User: The target is the plasmid stabilization protein from Mesorhizobium: MSYRVFFSRSAEEDFLSIIDFIAADNPARAFSFVDDLQRRVVELLAAFPKSGRSYGSFRYTVFGNYVVAYDIDETSKAVYVLLVSEGHRLWREVLDGRT
The starting nanobody, numbered sequentially, is: QVQLQESGGGLVQAGGSLRLSCAASGRTDELNTMGWFRQAPGKEREFVATILLTLGRTYYTDSVKGRFTISRDNAKNTVYLQMNSLKPDDTAVYYCAARLFVSAGPMLESYVDYWGQGTQVTVSS

Co-folded model of the target and the binder:
Amino acid sequence: MSYRVFFSRSAEEDFLSIIDFIAADNPARAFSFVDDLQRRVVELLAAFPKSGRSYGSFRYTVFGNYVVAYDIDETSKAVYVLLVSEGHRLWREVLDGRT
Amino acid sequence: QVQLQESGGGLVQAGGSLRLSCAASGRTDELNTMGWFRQAPGKEREFVATILLTLGRTYYTDSVKGRFTISRDNAKNTVYLQMNSLKPDDTAVYYCAARLFVSAGPMLESYVDYWGQGTQVTVSS
């Protein structure tokens, strides 16, 4: 069974911020990196949403240097991506403030 | 499965205006980005404009900046391209395009997930 994966407004803003950050140092790669990241996130979470580690009622998983935090709605079979952050940042505080 | 249907094309004299519409149907809640491409006879299809459906952020190719405006109506899952001060060089088939993912700036043709059928715009001198 495959889940549908959605990005919150805040998660979309996170992707745009990552693009801006990469473009400052490596403009040729900014678009493709974030596009590939989004694709990998959707592929994993659509197939294996429960593979992430627990954080309170949320889950998170790691893609390279990035943490992706999300919530699962079992009733609708949907995954809501709430945050995309570099793993060394205080992403838990940020996530808590978003929810 | 998303279907895109364009409308609003036609023949117009230089300096005139047209408004294109693109109605999305099906599982439209999966879409994050919509936009427009165009293809003139004998040329490759080129990017025209992008809008992020949730954030409302827009981007335009340089040749249309100040003349074209992309906008959206989420209640109808419709995007619009208002084309003002039209020039003969704007003559092309205009295609609606949609993506599952957020784009940064111009939408790349190879990353488009859904295409419309196209609508002809002809600008006479």

Expert: Every structure and binding outcome discussed here is computed rather than measured.

User: With Y111F in the binder's CDR3, is binding to the target tightened or loosened?

Expert: Loosened, going by the prediction. Y111 rests against the target's F31 and D35, whereas the mutant cannot be placed on the target with confidence. Only a hydroxyl is removed, so a polar group may matter beside the acidic D35, although Y111 shows no hydrogen bond there. The tyrosine stays.

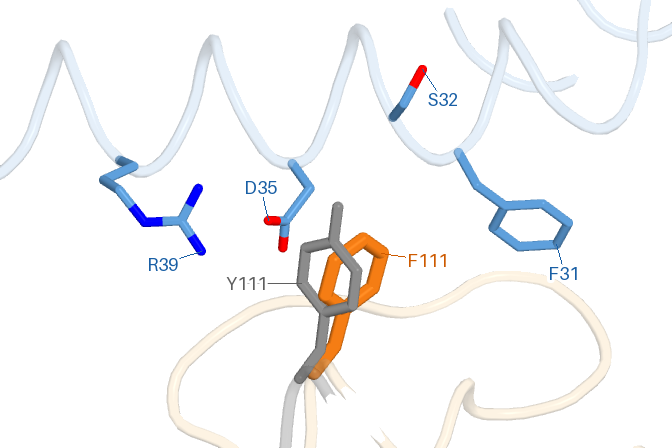
Y111F beside target F31, S32, D35 and R39, with the old side chain gray, the new one orange and target residues blue. The close-ups each come from a single predicted structure, whose polar contacts are dashed; the description keeps to bonds found in a majority of the models.

User: Do F101Y and A104N, both in CDR3, compromise binding relative to the starting design?

Expert: Yes, they are predicted to compromise it severely. F101 lies against the target's F7, Q38, R39 and V42, and A104 touches its I19. The mutant has no reliable binding position. Both mutations bring polar groups to partly hydrophobic surfaces, which may be costly, but their effects cannot be separated. Neither is kept.

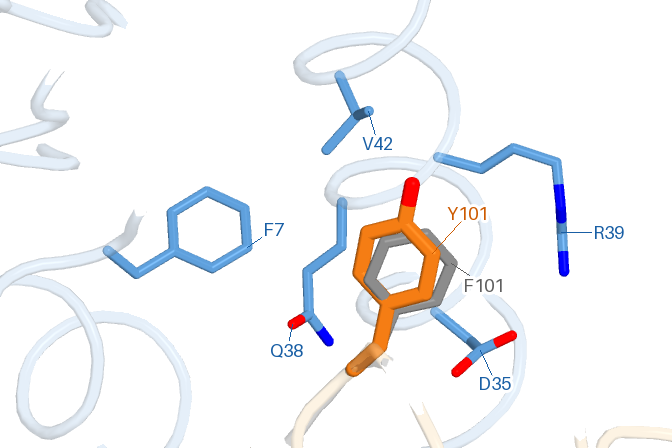
F101Y near target F7, Q38, R39 and V42, with the mutant laid onto the earlier design's pose.

User: What happens to binding with N32Y in CDR1?

Expert: It likely goes up a great deal. N32 only grazes the target's F7 and E12. Tyrosine lies against both and hydrogen bonds to the backbone of F7, so its longer reach probably fills a gap at this strand. Elsewhere, binder T54 gains a hydrogen bond and packing with target E12, and binder D113 forms a salt bridge with target R39. This becomes the best design so far.

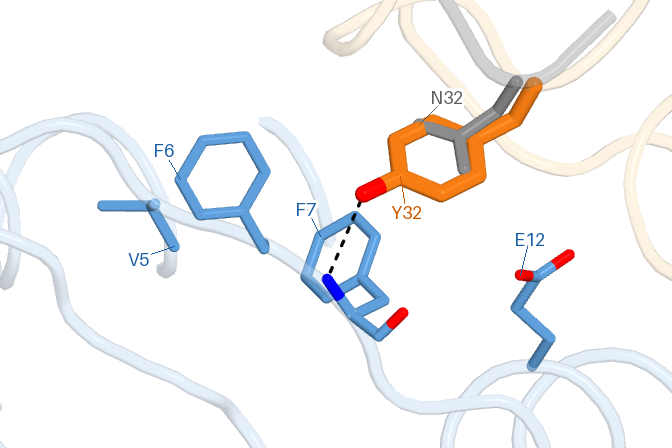
N32Y beside target V5, F6, F7 and E12.

User: Would adding R27I in CDR1 and T54N in CDR2 make a stronger or a weaker candidate for binding?

Expert: Stronger, the prediction suggests. R27 puts a positive charge near the target's R4, while isoleucine is neutral and hardly reaches it. N54 preserves the backbone hydrogen bond to target R9 and the hydrogen bond and packing with E12, though it no longer leans against R9. Relief of charge repulsion is a plausible explanation, but neither mutation is tested alone. Both are carried forward.

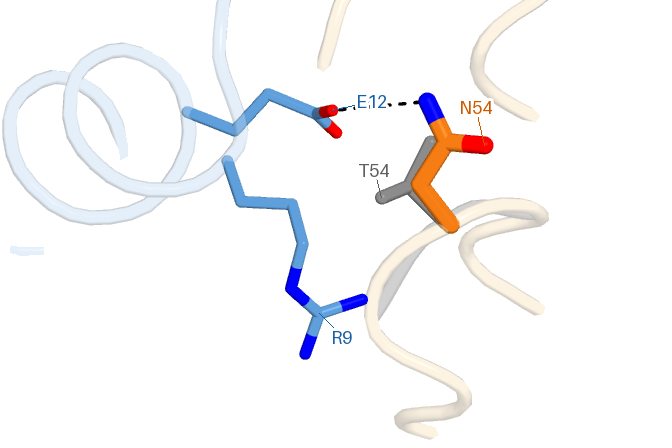
T54N beside target R9 and E12.

User: Does D29Y in CDR1 strengthen or weaken the complex?

Expert: It weakens the modelled complex greatly. D29 forms a salt bridge with the target's R4, and tyrosine finds no lasting contact to replace it. The binder's neighboring E30 also loses its packing against R4 and meets F6 instead. An exposed arginine favors an acidic partner, which probably explains the loss. D29 stays.

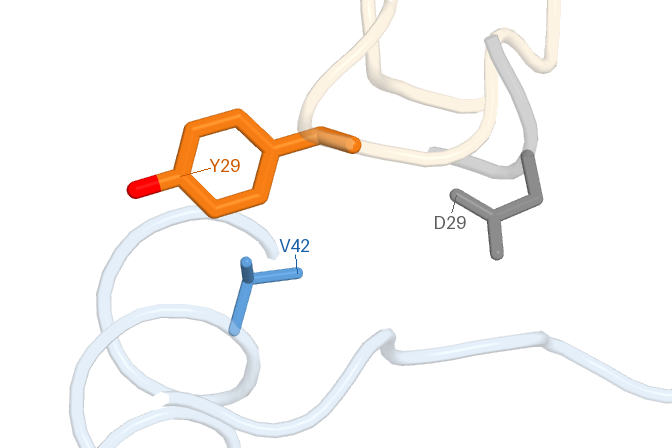
D29Y with target V42, showing the old binder laid onto the new pose.

User: Does the Y111W mutant show enhanced affinity over the best design so far?

Expert: No, its predicted affinity is comparable. In this design Y111 touches the target's S32 and D35, and tryptophan extends that to F31. Binder R57 also pairs with target D20, while binder F101 and P106 reach target V42 and F31, respectively. The extra contacts bring no clear gain. Tryptophan, like tyrosine but unlike phenylalanine, carries a polar group, which may be why it is tolerated. It is not adopted.

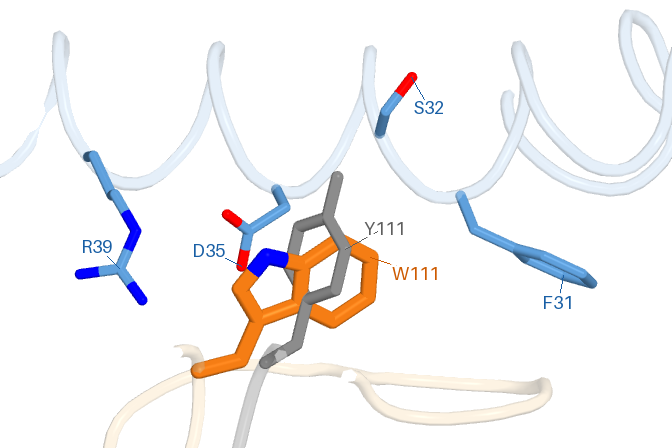
Y111W beside target F31, S32, D35 and R39.

User: With L55I in CDR2 and A104I in CDR3, is binding tightened or loosened?

Expert: Seemingly neither, in the prediction. L55 spans the target's R9, E12, E13 and L16, and isoleucine keeps all but R9. I104 adds target L16 to the I19 contact that alanine makes. Binder R57 again pairs with target D20, and binder V102 and S103 meet target F15 and F31, respectively. Both positions remain hydrophobic, so the mutations may each be harmless, or they may offset one another. Neither is kept.

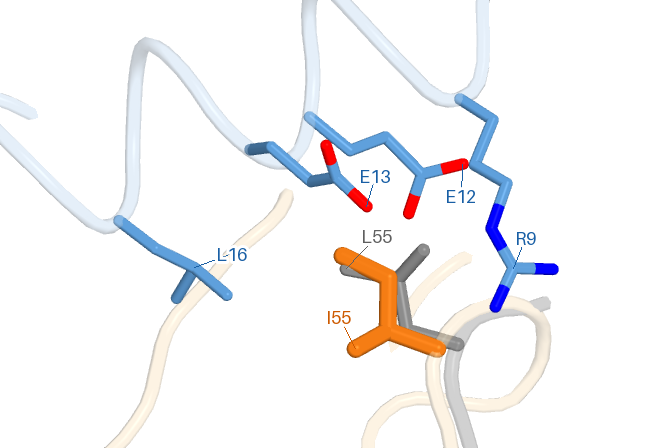
L55I beside target R9, E12, E13 and L16.

User: Does Y32R in CDR1 compromise binding relative to the best design so far?

Expert: No, it is predicted to match it. Arginine gives up the tyrosine's packing against target F7 and E12 and its hydrogen bond to the F7 backbone, but forms a salt bridge with E12. Binder S103 also reaches target F31. The position seems to accept different chemistries, provided the side chain is long enough to engage the target. Y32 remains.

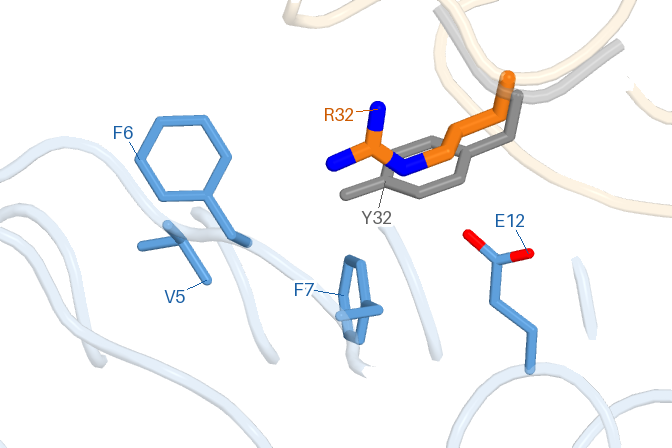
Y32R beside target V5, F6, F7 and E12.

User: What happens to binding with G105Q in CDR3?

Expert: It likely falls sharply. G105 just brushes the target's F31, and glutamine makes fuller contact with it. Binder F101 gains target V42, while binder E30 loses its packing against target R4. These contacts do not explain so large a drop. Glycine allows backbone angles that other residues resist, so the loop may need it to hold its shape. G105 stays.

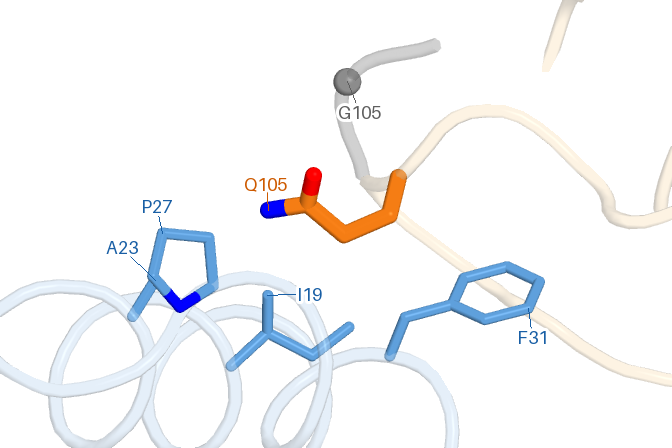
G105Q near target I19, A23, P27 and F31.

User: Would V102Q in CDR3 make a stronger or a weaker candidate?

Expert: Much weaker, by the prediction. V102 nestles against the target's E12 and L16 and makes a backbone hydrogen bond to Q38. Glutamine keeps the E12 and Q38 contacts and adds a hydrogen bond to the E12 backbone, but it loses L16, and the binder shifts on the target. A compact hydrophobic side chain probably seats the loop better than a long polar one. The valine is retained.

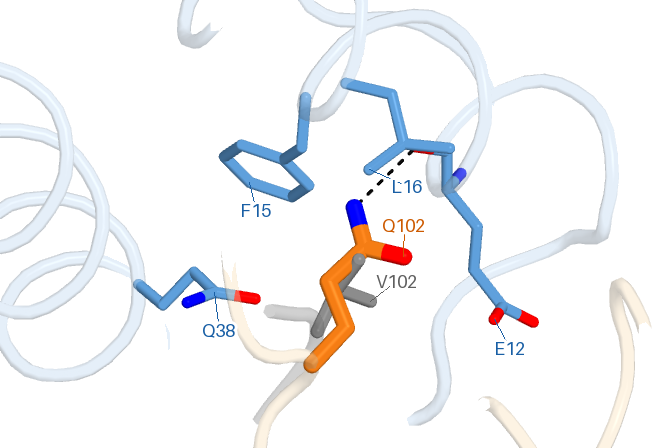
V102Q among target E12, F15, L16 and Q38.

User: Does L52T in CDR2 strengthen or weaken the complex?

Expert: It strengthens the predicted complex. L52 touches the target's L16, while threonine makes no persistent contact. Binder R57 forms a salt bridge with target D20 and binder S103 meets target F31, although binder A104 loses target I19. The smaller residue may let the loops settle differently. Both new contacts also appear in mutants that bring no gain, however, so they are an incomplete explanation. This is now the best design so far.

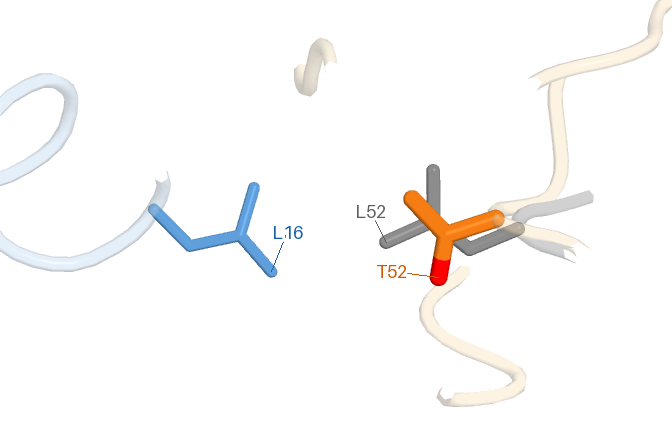
L52T beside target L16.

User: With T52 in place, does the D29Y mutant show enhanced affinity?

Expert: No, predicted affinity is greatly diminished. Here D29 touches the target's F6 as well as pairing with R4, and with tyrosine no trustworthy binding arrangement emerges. The same mutation is costly in both backgrounds, which supports a need for the negative charge near R4. D29 stays.

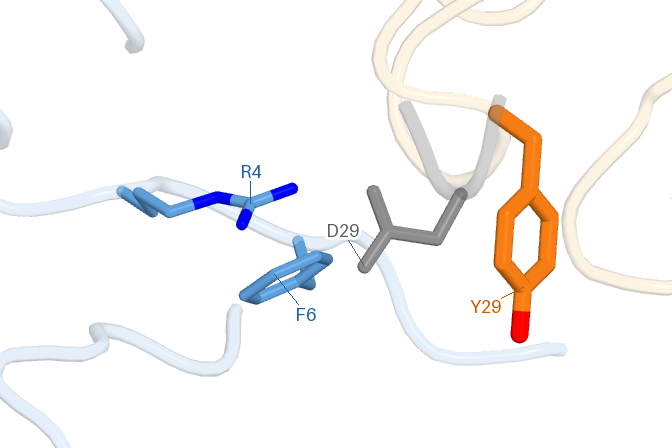
D29Y beside target R4 and F6.

User: With R57W in CDR2, is binding tightened or loosened?

Expert: Loosened, by the look of the model. R57 lies along the target's L16 and ends in a salt bridge with D20. Tryptophan holds on to neither, though binder A104 regains target I19. Arginine probably suits this helix because its flexible stem can cover a leucine while its charged tip reaches an aspartate. R57 is kept.

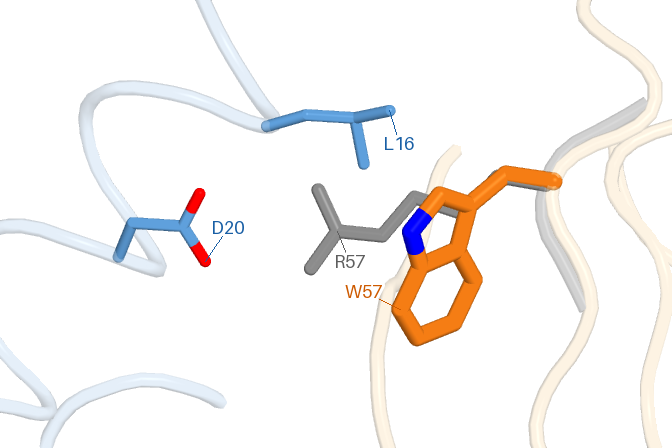
R57W beside target L16 and D20.

User: Does Y111W compromise binding in the design that carries T52?

Expert: No, the prediction again puts it level. Y111 now contacts the target's F31 and D35, and tryptophan adds S32. Binder F101 gains target V42, and binder P106 takes over from S103 against target F31. As before, the larger ring fits without a clear benefit, so Y111 remains.

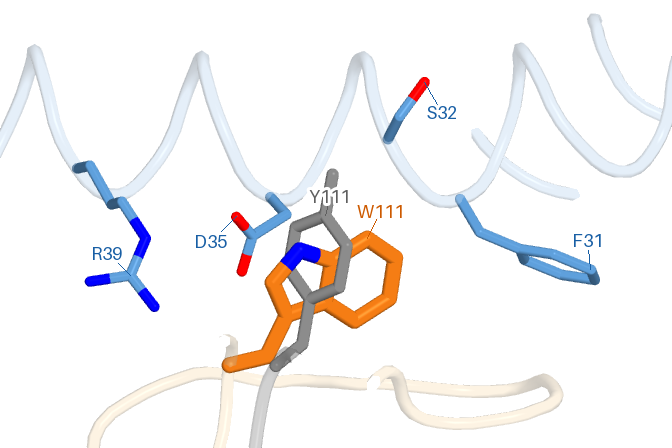
Y111W beside target F31, S32, D35 and R39.

User: What happens to binding with N54A and L55K together in CDR2?

Expert: It is expected to drop steeply. N54 hydrogen bonds to the target's E12 and, through the backbone, to R9, while L55 covers R9, E12, E13 and L16. The mutant's placement on the target is uncertain. Alanine has no side-chain hydrogen bond to offer, and lysine puts a charge near R9 and the hydrophobic L16, despite the nearby glutamates. Either or both could be responsible, and neither is kept.

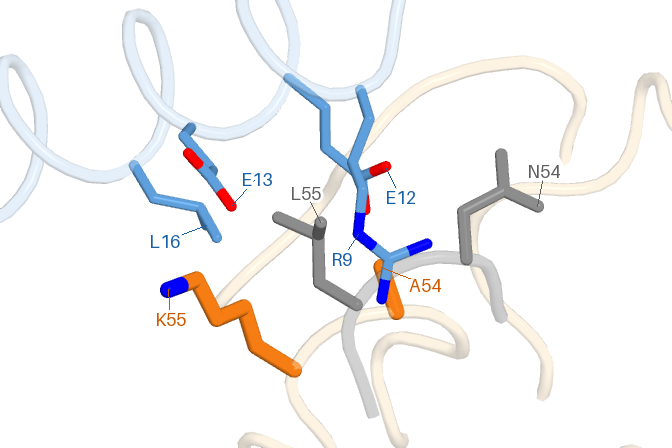
N54A and L55K beside target R9, E12, E13 and L16.

User: Would F101Q in CDR3 make a stronger or a weaker candidate?

Expert: Weaker, according to the prediction. F101 rests against the target's Q38 and R39, and glutamine retains only Q38. Binder E30 picks up target F6, without making up the difference. A flat hydrophobic ring probably covers the stems of these long side chains better than an amide does. F101 stays.

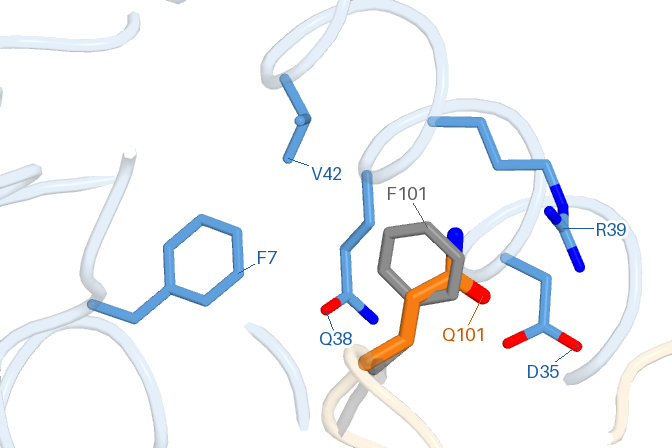
F101Q near target F7, D35, Q38, R39 and V42.

User: Which design comes out best overall?

Expert: The one carrying R27I, N32Y, L52T and T54N. It is predicted to bind far better than the starting nanobody, with a confidently modelled interface.

Its sequence is: QVQLQESGGGLVQAGGSLRLSCAASGITDELYTMGWFRQAPGKEREFVATITLNLGRTYYTDSVKGRFTISRDNAKNTVYLQMNSLKPDDTAVYYCAARLFVSAGPMLESYVDYWGQGTQVTVSS

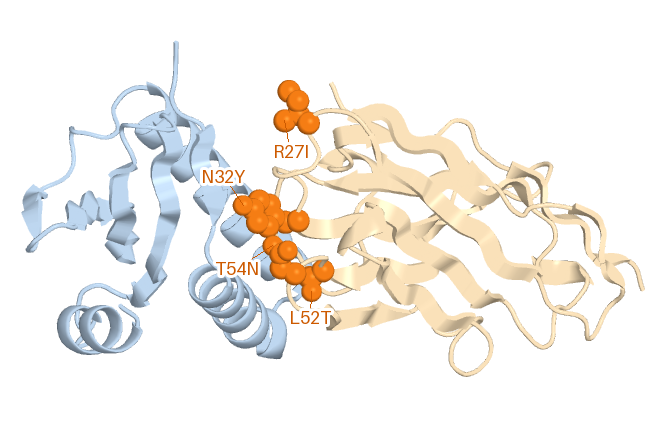
The whole final complex, with the target pale blue, the binder pale orange and the side chains that differ from the start as orange spheres.

User: What does this target want from a binder?

Expert: Along the target's strand, the predictions favor acidic D29 and E30 facing R4, and a long side chain at binder position 32: tyrosine reaching target F7 and E12, or arginine pairing with E12. Neutral I27 may help, though it is tested only together with N54.

On the target helix running through R9 to D20, they favor a hydrogen-bonding residue at binder position 54, a branched hydrophobic one at 55, compact V102 against target L16, and R57 reaching target D20. Threonine is preferred to leucine at binder position 52.

On the target helix bearing F31 to R39, the favored design pairs binder R99 with target D35, sets F101 against target Q38 and R39, and rests S103 against target F31. Binder position 111 prefers tyrosine or tryptophan, and 105 appears to need its glycine.

The predictions argue against tyrosine at binder position 29, tryptophan at 57, phenylalanine at 111, and glutamine at 101, 102 or 105. They also disfavor the pairs F101Y with A104N and N54A with L55K. Added contacts alone do not reliably improve predicted binding to this target.